The target is an ATPase from Nitrospiraceae, possibly a single domain of it.

Target sequence: MTIVVIGPETLRLGFESGGAEFVSTDTPQEALQRVLESSSKEGVGILLVASMFAQPIQTELDLIRATRPLPLILEIPDFEVKPREQSEWLSSITAIFGIKVS

Starting nanobody, numbered sequentially rather than by an antibody scheme: QVQLQESGGGLVQAGGSLRLSCAASGNTSGIVLTGWYRQAPGKEREFVASIFISGLTLYADSVKGRFTISRDNAKNTVYLQMNSLKPEDTAVYYCAVLDALAEDHSDFFDYWGQGTQVTVSS

Folding the sequences together gives this model.
Amino acid sequence: MTIVVIGPETLRLGFESGGAEFVSTDTPQEALQRVLESSSKEGVGILLVASMFAQPIQTELDLIRATRPLPLILEIPDFEVKPREQSEWLSSITAIFGIKVS
Amino acid sequence: QVQLQESGGGLVQAGGSLRLSCAASGNTSGIVLTGWYRQAPGKEREFVASIFISGLTLYADSVKGRFTISRDNAKNTVYLQMNSLKPEDTAVYYCAVLDALAEDHSDFFDYWGQGTQVTVSS
Repeated sequence: MTIVVIGPETLRLGFESGGAEFVSTDTPQEALQRVLESSSKEGVGILLVASMFAQPIQTELDLIRATRPLPLILEIPDFEVKPREQSEWLSSITAIFGIKVS
Repeated sequence: QVQLQESGGGLVQAGGSLRLSCAASGNTSGIVLTGWYRQAPGKEREFVASIFISGLTLYADSVKGRFTISRDNAKNTVYLQMNSLKPEDTAVYYCAVLDALAEDHSDFFDYWGQGTQVTVSS
């Protein structure tokens, strides 16, 4: 299973160094499109969506969550722009859900 | 259980228009998302457009401004209006639904139509 991160380019370094696939987005609608595209691919277990993009589309994300157990759709909390904090957070998520990202 | 039937495909000249229909029958009360996908020979199936029960619509970049998705709740039908068609739009078009009442979740979409051919000549 893979972890896909959907968010602004500033998140790429921290999450890719932690082993996640990264998809850059500029708007909430683009983020939702990437959620649908990633959800249709085999092997995606977790989608991480930047909070700034997830908030305006919560209704649509909730509709997906209500109908499917996978992929898990989680919001990335606001971080300072430090790749180490992003990578450490990702490691915590993978440990909790028992998912290997390498 | 939901059954989907696409219609409206055909042969059209470049620059022309077609309207595809995705008619849903059976127990449609759980449908939360309807999408259009297309597949050209030798290529992977790709996203075209979708509409959530909330009314939110999404479009692939390649069709924005040319295609419009809409829903007629009285007819349980979703439409894809395709304008300014190009030869690269040639494909089999499929509709698919995400159904909150479906029991089998082996695919992200619970039900797919059989597809309708769209051919755009130059």

All structures and binding outcomes here are computed predictions, not measurements.

## Round 1: S50I

Binder S50, in CDR2, only grazes target L36. On this prediction, S50I would leave binding about the same, and it is not kept. Isoleucine comes no further into contact with L36. Binder V32 gains target T67, while binder L33 and F108 lose target L36 and I64, respectively.

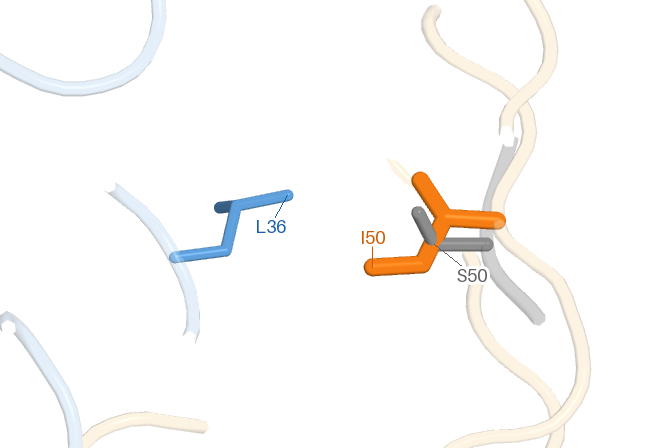
S50I beside target L36, with the old side chain gray, the new one orange and target residues blue. Throughout, dashed lines are the polar contacts of just the one model drawn; the text counts only contacts that most of the models share.

## Round 2: L98D

Binder L98, in CDR3, rests against target I64, T67 and R68. Think of L98D as a large downgrade to predicted binding. Aspartate hydrogen-bonds to T67 and forms a salt bridge with R68, but gives up I64, and binder L33, H105 and F108 also lose contacts. The polar bonds probably cannot repay the lost nonpolar packing and the cost of stripping water from a charge.

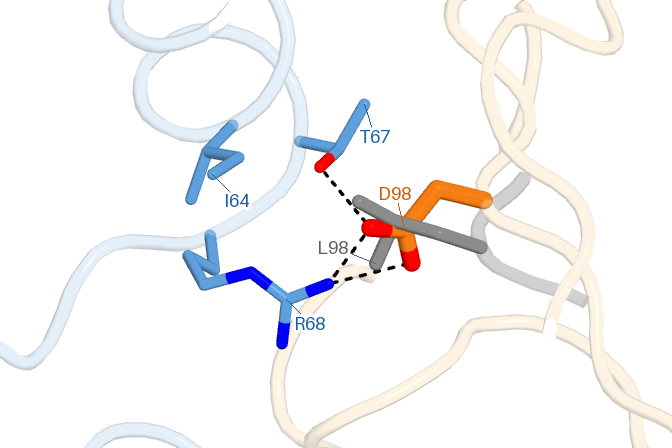
L98D with target I64, T67 and R68.

## Round 3: F108L

Binder F108, in CDR3, lies against target L36, S39, I64 and R68, and makes a backbone hydrogen bond to R68. The modeled complex suggests that F108L tightens binding, and it becomes the running best. Leucine retains only the L36 contact and the backbone bond, and binder L98 and H105 let go of R68. The contacts do not explain the gain, though a smaller side chain may let the loop settle more easily.

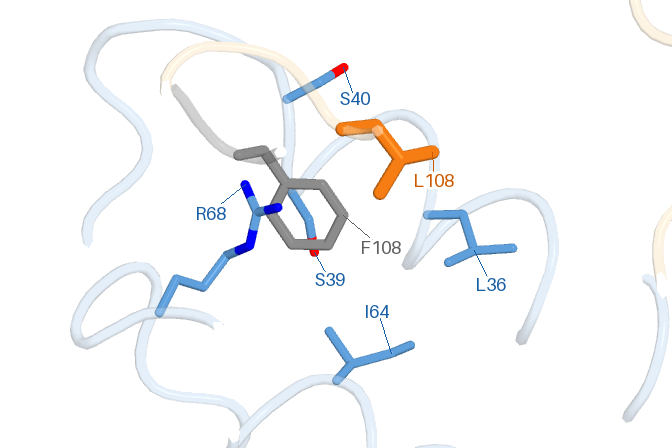
F108L with target L36, S39, S40, I64 and R68.

## Round 4: L58F

Binder L58, in CDR2, touches target Q29, L32 and Q33. The L58F variant shows a large loss in computed affinity. Phenylalanine keeps Q29 and L32 but not Q33, and neighboring binder L56 loses target L32. The rigid ring probably fits this helix surface less well than leucine.

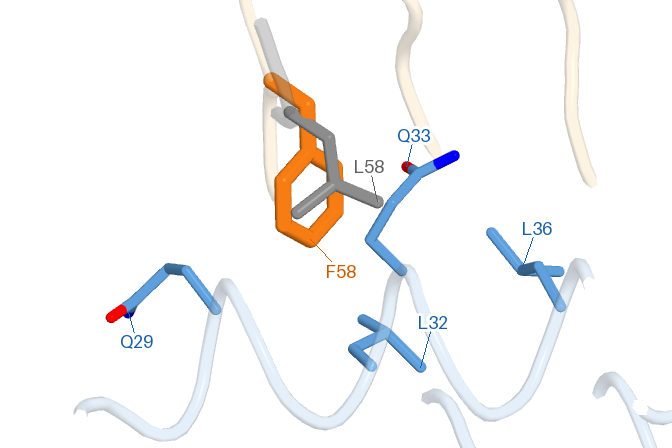
L58F with target Q29, L32, Q33 and L36.

## Round 5: H105Y

In the running best, binder H105, in CDR3, leans on target T67 and hydrogen-bonds to its backbone. H105Y strengthens predicted binding and is carried forward. Tyrosine instead lies against target R68 and P69, in the loop following the helix. Its larger ring plausibly suits the flat proline and the long arginine side chain.

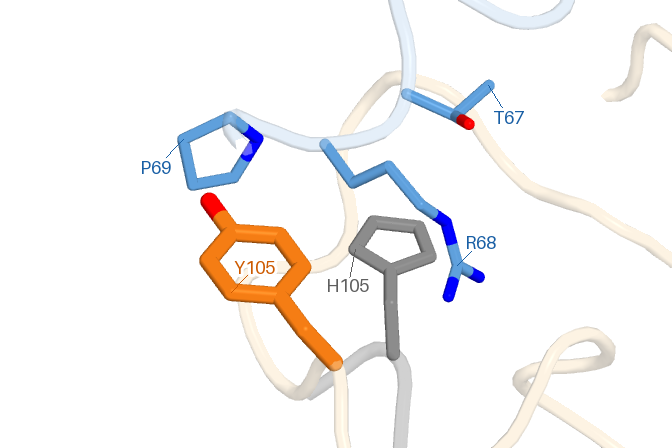
H105Y with target T67, R68 and P69.

## Round 6: F52Y, L98F, L108G

Binder F52, in CDR2, spans target L32, L36, E60 and I64. Binder L98 touches target T67, and binder L108 holds target L36 and the backbone bond to R68. On this prediction, the three replacements would make binding far weaker. No reliable docking emerges. A hydroxyl in a largely nonpolar site, extra bulk at 98 or a missing side chain at 108 could each contribute.

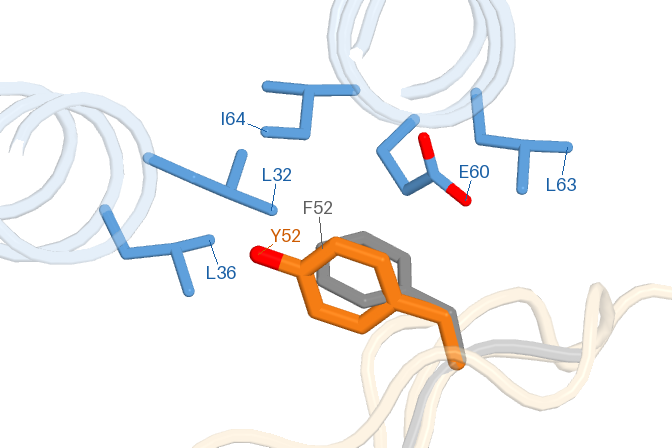
F52Y, with the variant laid onto the earlier pose, among target L32, L36, E60, L63 and I64.

## Round 7: L58W, D107L, L108M

Binder L58 contacts target Q29 and L32. Binder D107 and L108 both make backbone hydrogen bonds to target R68, and L108 also touches target L36. Think of this combination as a major downgrade to modeled binding. The nanobody's placement becomes uncertain. Tryptophan at 58 is suspect given round 4, but its effect is not isolated.

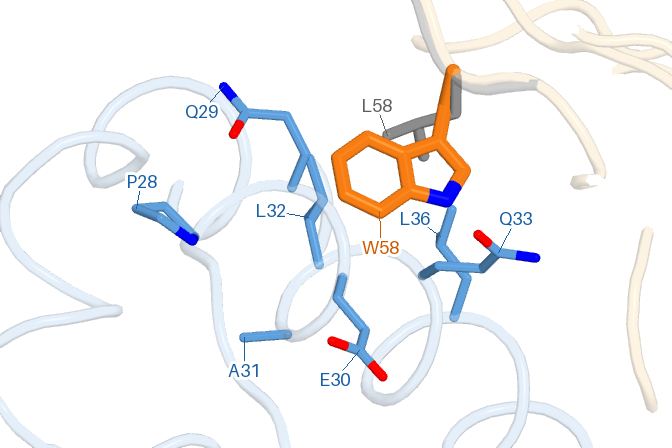
L58W, with the variant laid onto the earlier pose, near target Q29, L32, Q33 and L36.

## Round 8: S106D

Binder S106, in CDR3, has no consistent contact with the target. The modeled complex suggests that S106D leaves binding essentially unchanged, and serine stays. Aspartate merely brushes target S40, so this position probably faces mostly solvent.

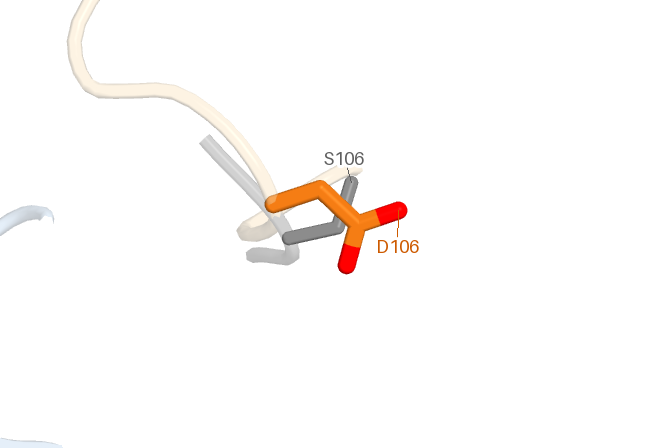
S106D, with no target residue close enough to be drawn.

## Round 9: L58F, A100G, L108E

Binder L58 sits on target Q29 and L32, binder A100 skims target A66 and T67, and binder L108 engages target L36 and R68. This variant shows a steep loss in predicted affinity. The nanobody docks differently: G100 makes a backbone hydrogen bond to R68, while F58 and E108 have no stable contacts. L58F is already unfavorable alone, and a charge beside nonpolar L36 may add to the cost.

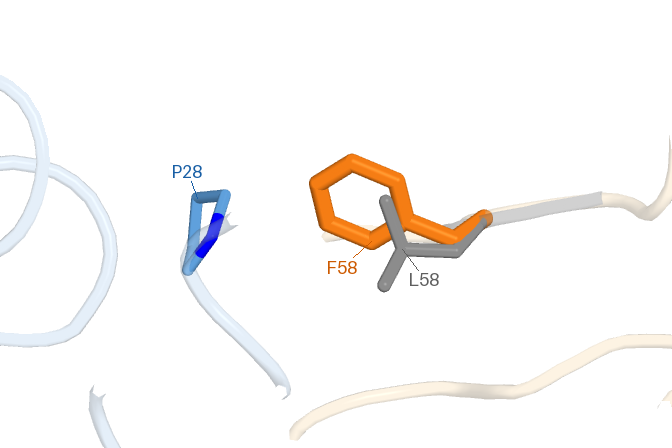
L58F near target P28, with the old binder laid onto the new pose.

## Round 10: D107W

Binder D107, in CDR3, meets the target through its backbone hydrogen bond to R68. D107W weakens predicted binding. The bond survives and tryptophan adds no contact, so the contacts leave the loss unexplained. Removing a negative charge near R68, or exposing a large ring to water, may be responsible.

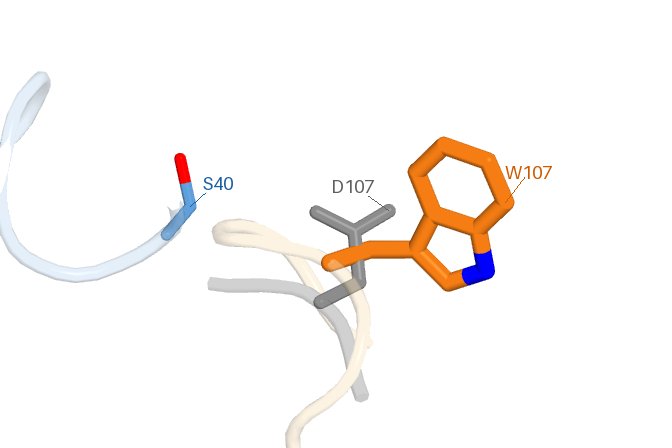
D107W near target S40.

## Round 11: L58N

Binder L58 covers target Q29 and L32. On this prediction, L58N would make binding weaker. The pose shifts, and asparagine loses L32 and scarcely reaches Q29. Together with round 4, this suggests that the site needs both leucine's nonpolar character and its shape.

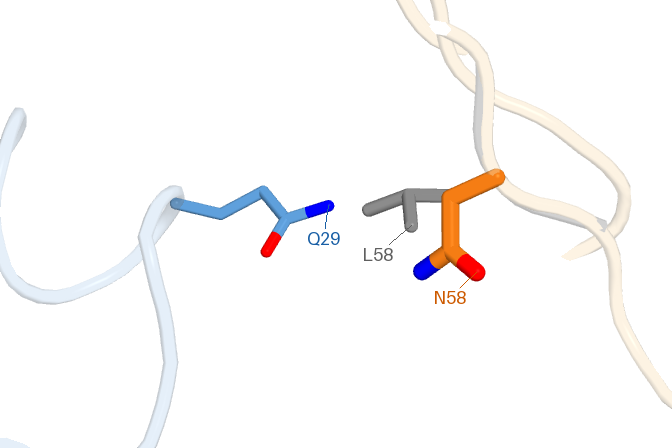
L58N near target Q29, with the old binder laid onto the new pose.

## Round 12: L98A, Y105P, L108F

Binder L98 touches target T67, binder Y105 covers target R68 and P69, and binder L108 meets target L36 and R68. Think of these replacements as a large downgrade to computed binding. F108 recovers its original contacts, but A98 and P105 make only glancing ones. The variant undoes both earlier gains and shortens residue 98, so the loss cannot be assigned to one change.

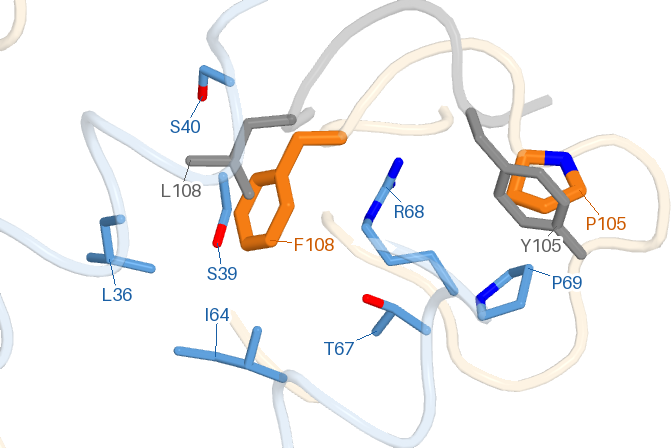
L108F and Y105P with target L36, S39, I64, T67, R68 and P69.

## Round 13: Y105W

Binder Y105 lies against target R68 and P69. The modeled complex suggests that Y105W, versus the running best, greatly loosens binding. Tryptophan leaves that loop for target L36 and S40. Its double ring probably cannot occupy tyrosine's site, so aromatic character alone seems insufficient.

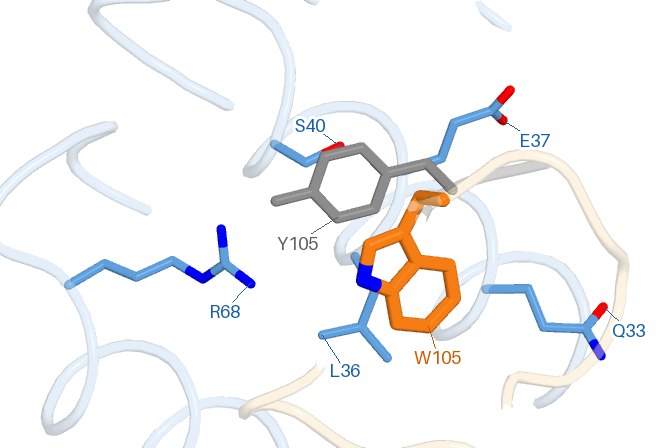
Y105W near target L36, S40 and R68, with the old binder laid onto the new pose.

## Round 14: F52Y, L56I, L98F

Binder F52 contacts target L32, L36, E60 and I64, binder L56 shares L32 and E60, and binder L98 touches target T67. This variant shows a large loss in predicted affinity, and no dependable binding arrangement is found. F52Y and L98F also appear in round 6, which casts suspicion on the pair without separating them.

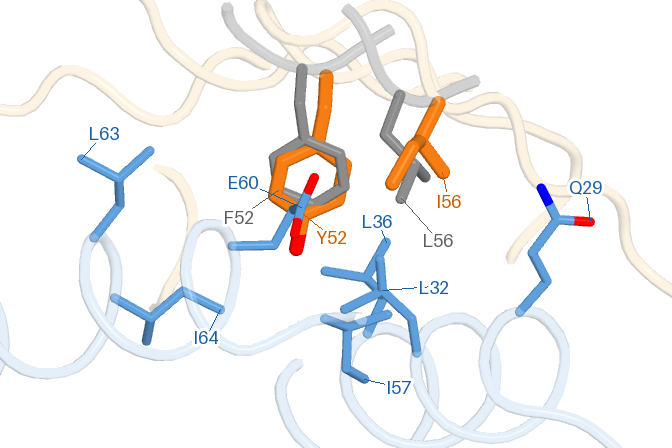
F52Y and L56I with target Q29, L32, L36, I57, E60 and I64.

## Round 15: S54D

Binder S54, in CDR2, hydrogen-bonds to target E60. S54D sharply weakens predicted binding, and the complex can no longer be placed with confidence. The likely reason is that a hydrogen-bond donor gives way to a carboxylate, which repels the glutamate.

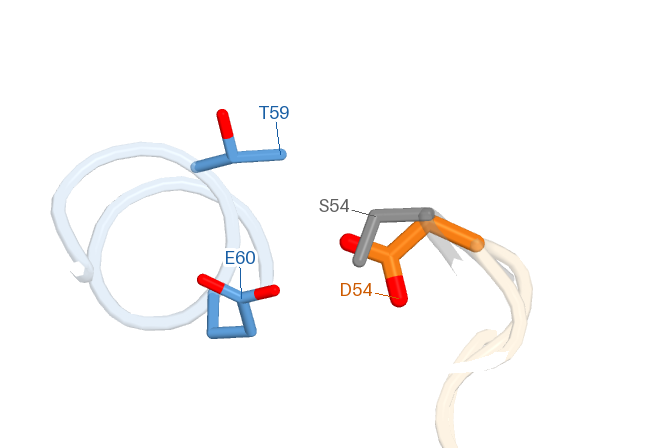
S54D with target T59 and E60.

## Round 16: I53K, L56F, D107E

In CDR2, binder I53 rests on target L63, and binder L56 on target L32 and E60. Binder D107 makes its backbone bond to target R68. On this prediction, the three replacements would make binding stronger, and all enter the running best. F56 extends its contacts to target Q29 and I57, K53 only grazes L63, and E107 preserves the bond and the charge. The broader packing at 56 is a plausible cause, but none of the three is tested alone.

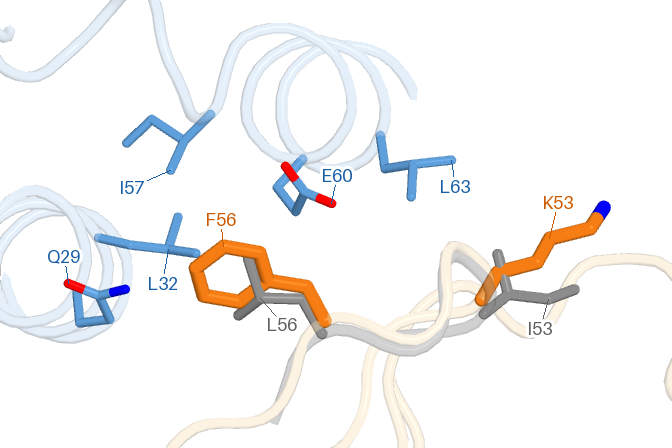
L56F and I53K with target Q29, L32, I57, E60 and L63.

## Round 17: L33P

Binder L33, in CDR1, sits against target L36. Think of L33P as a severe downgrade to predicted binding. No credible docked structure results. Proline shortens the nonpolar contact and removes a backbone hydrogen-bond donor, which may distort the nanobody here.

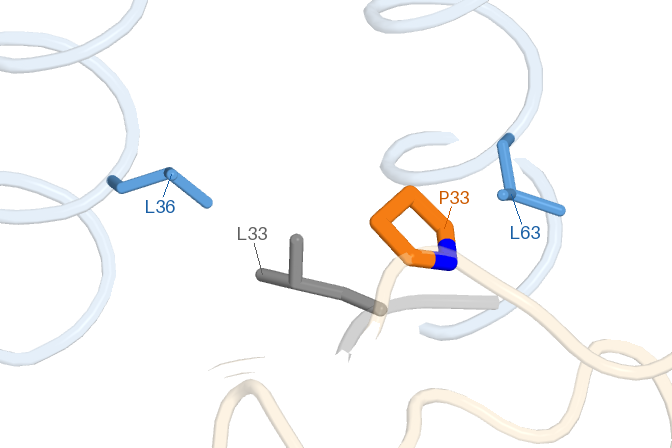
L33P with target L36 and L63.

## Final design

The overall best is the round 16 design, carrying I53K, L56F, H105Y, D107E and F108L. It is predicted to bind far better than the start, with a confidently modeled interface.

Final sequence: QVQLQESGGGLVQAGGSLRLSCAASGNTSGIVLTGWYRQAPGKEREFVASIFKSGFTLYADSVKGRFTISRDNAKNTVYLQMNSLKPEDTAVYYCAVLDALAEDYSELFDYWGQGTQVTVSS

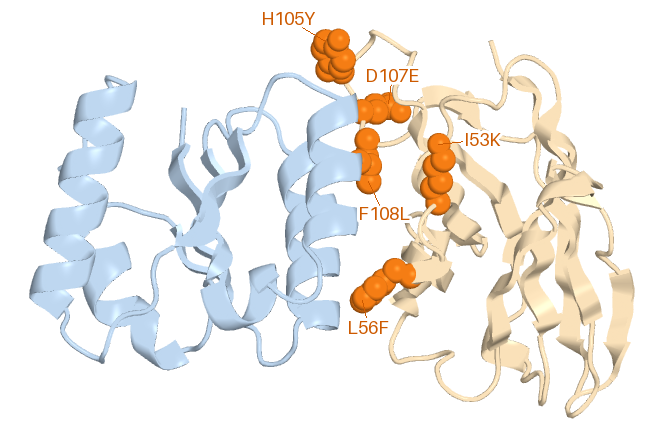
The final complex, with the target pale blue, the binder pale orange and side chains that differ from the start as orange spheres.

## What the target wants

The predictions favor close-fitting nonpolar side chains over the helical surface formed by target L32, L36, L63 and I64. Binder F52 lies at its center, supported by V32, L33, F56 and L58, with framework F47 on target Q33. Leucine is favored at binder 58, and phenylalanine is accommodated at 56. Target E60 appears to need a neutral hydrogen-bond donor such as binder S54.

Around target T67, R68 and P69, the predictions favor binder L98, Y105 and L108, with backbone hydrogen bonds from 105, 107 and 108 to R68. Both acidic residues tried at 107 are compatible with the better designs, while the single replacements at 50 and 106 make little difference.

They disfavor aspartate at binder 54 or 98, phenylalanine or asparagine at 58, tryptophan at 105 or 107, and proline at 33. Evidence against tyrosine at 52 and phenylalanine at 98 comes only from combinations. A new salt bridge or a larger side chain does not by itself improve predicted binding.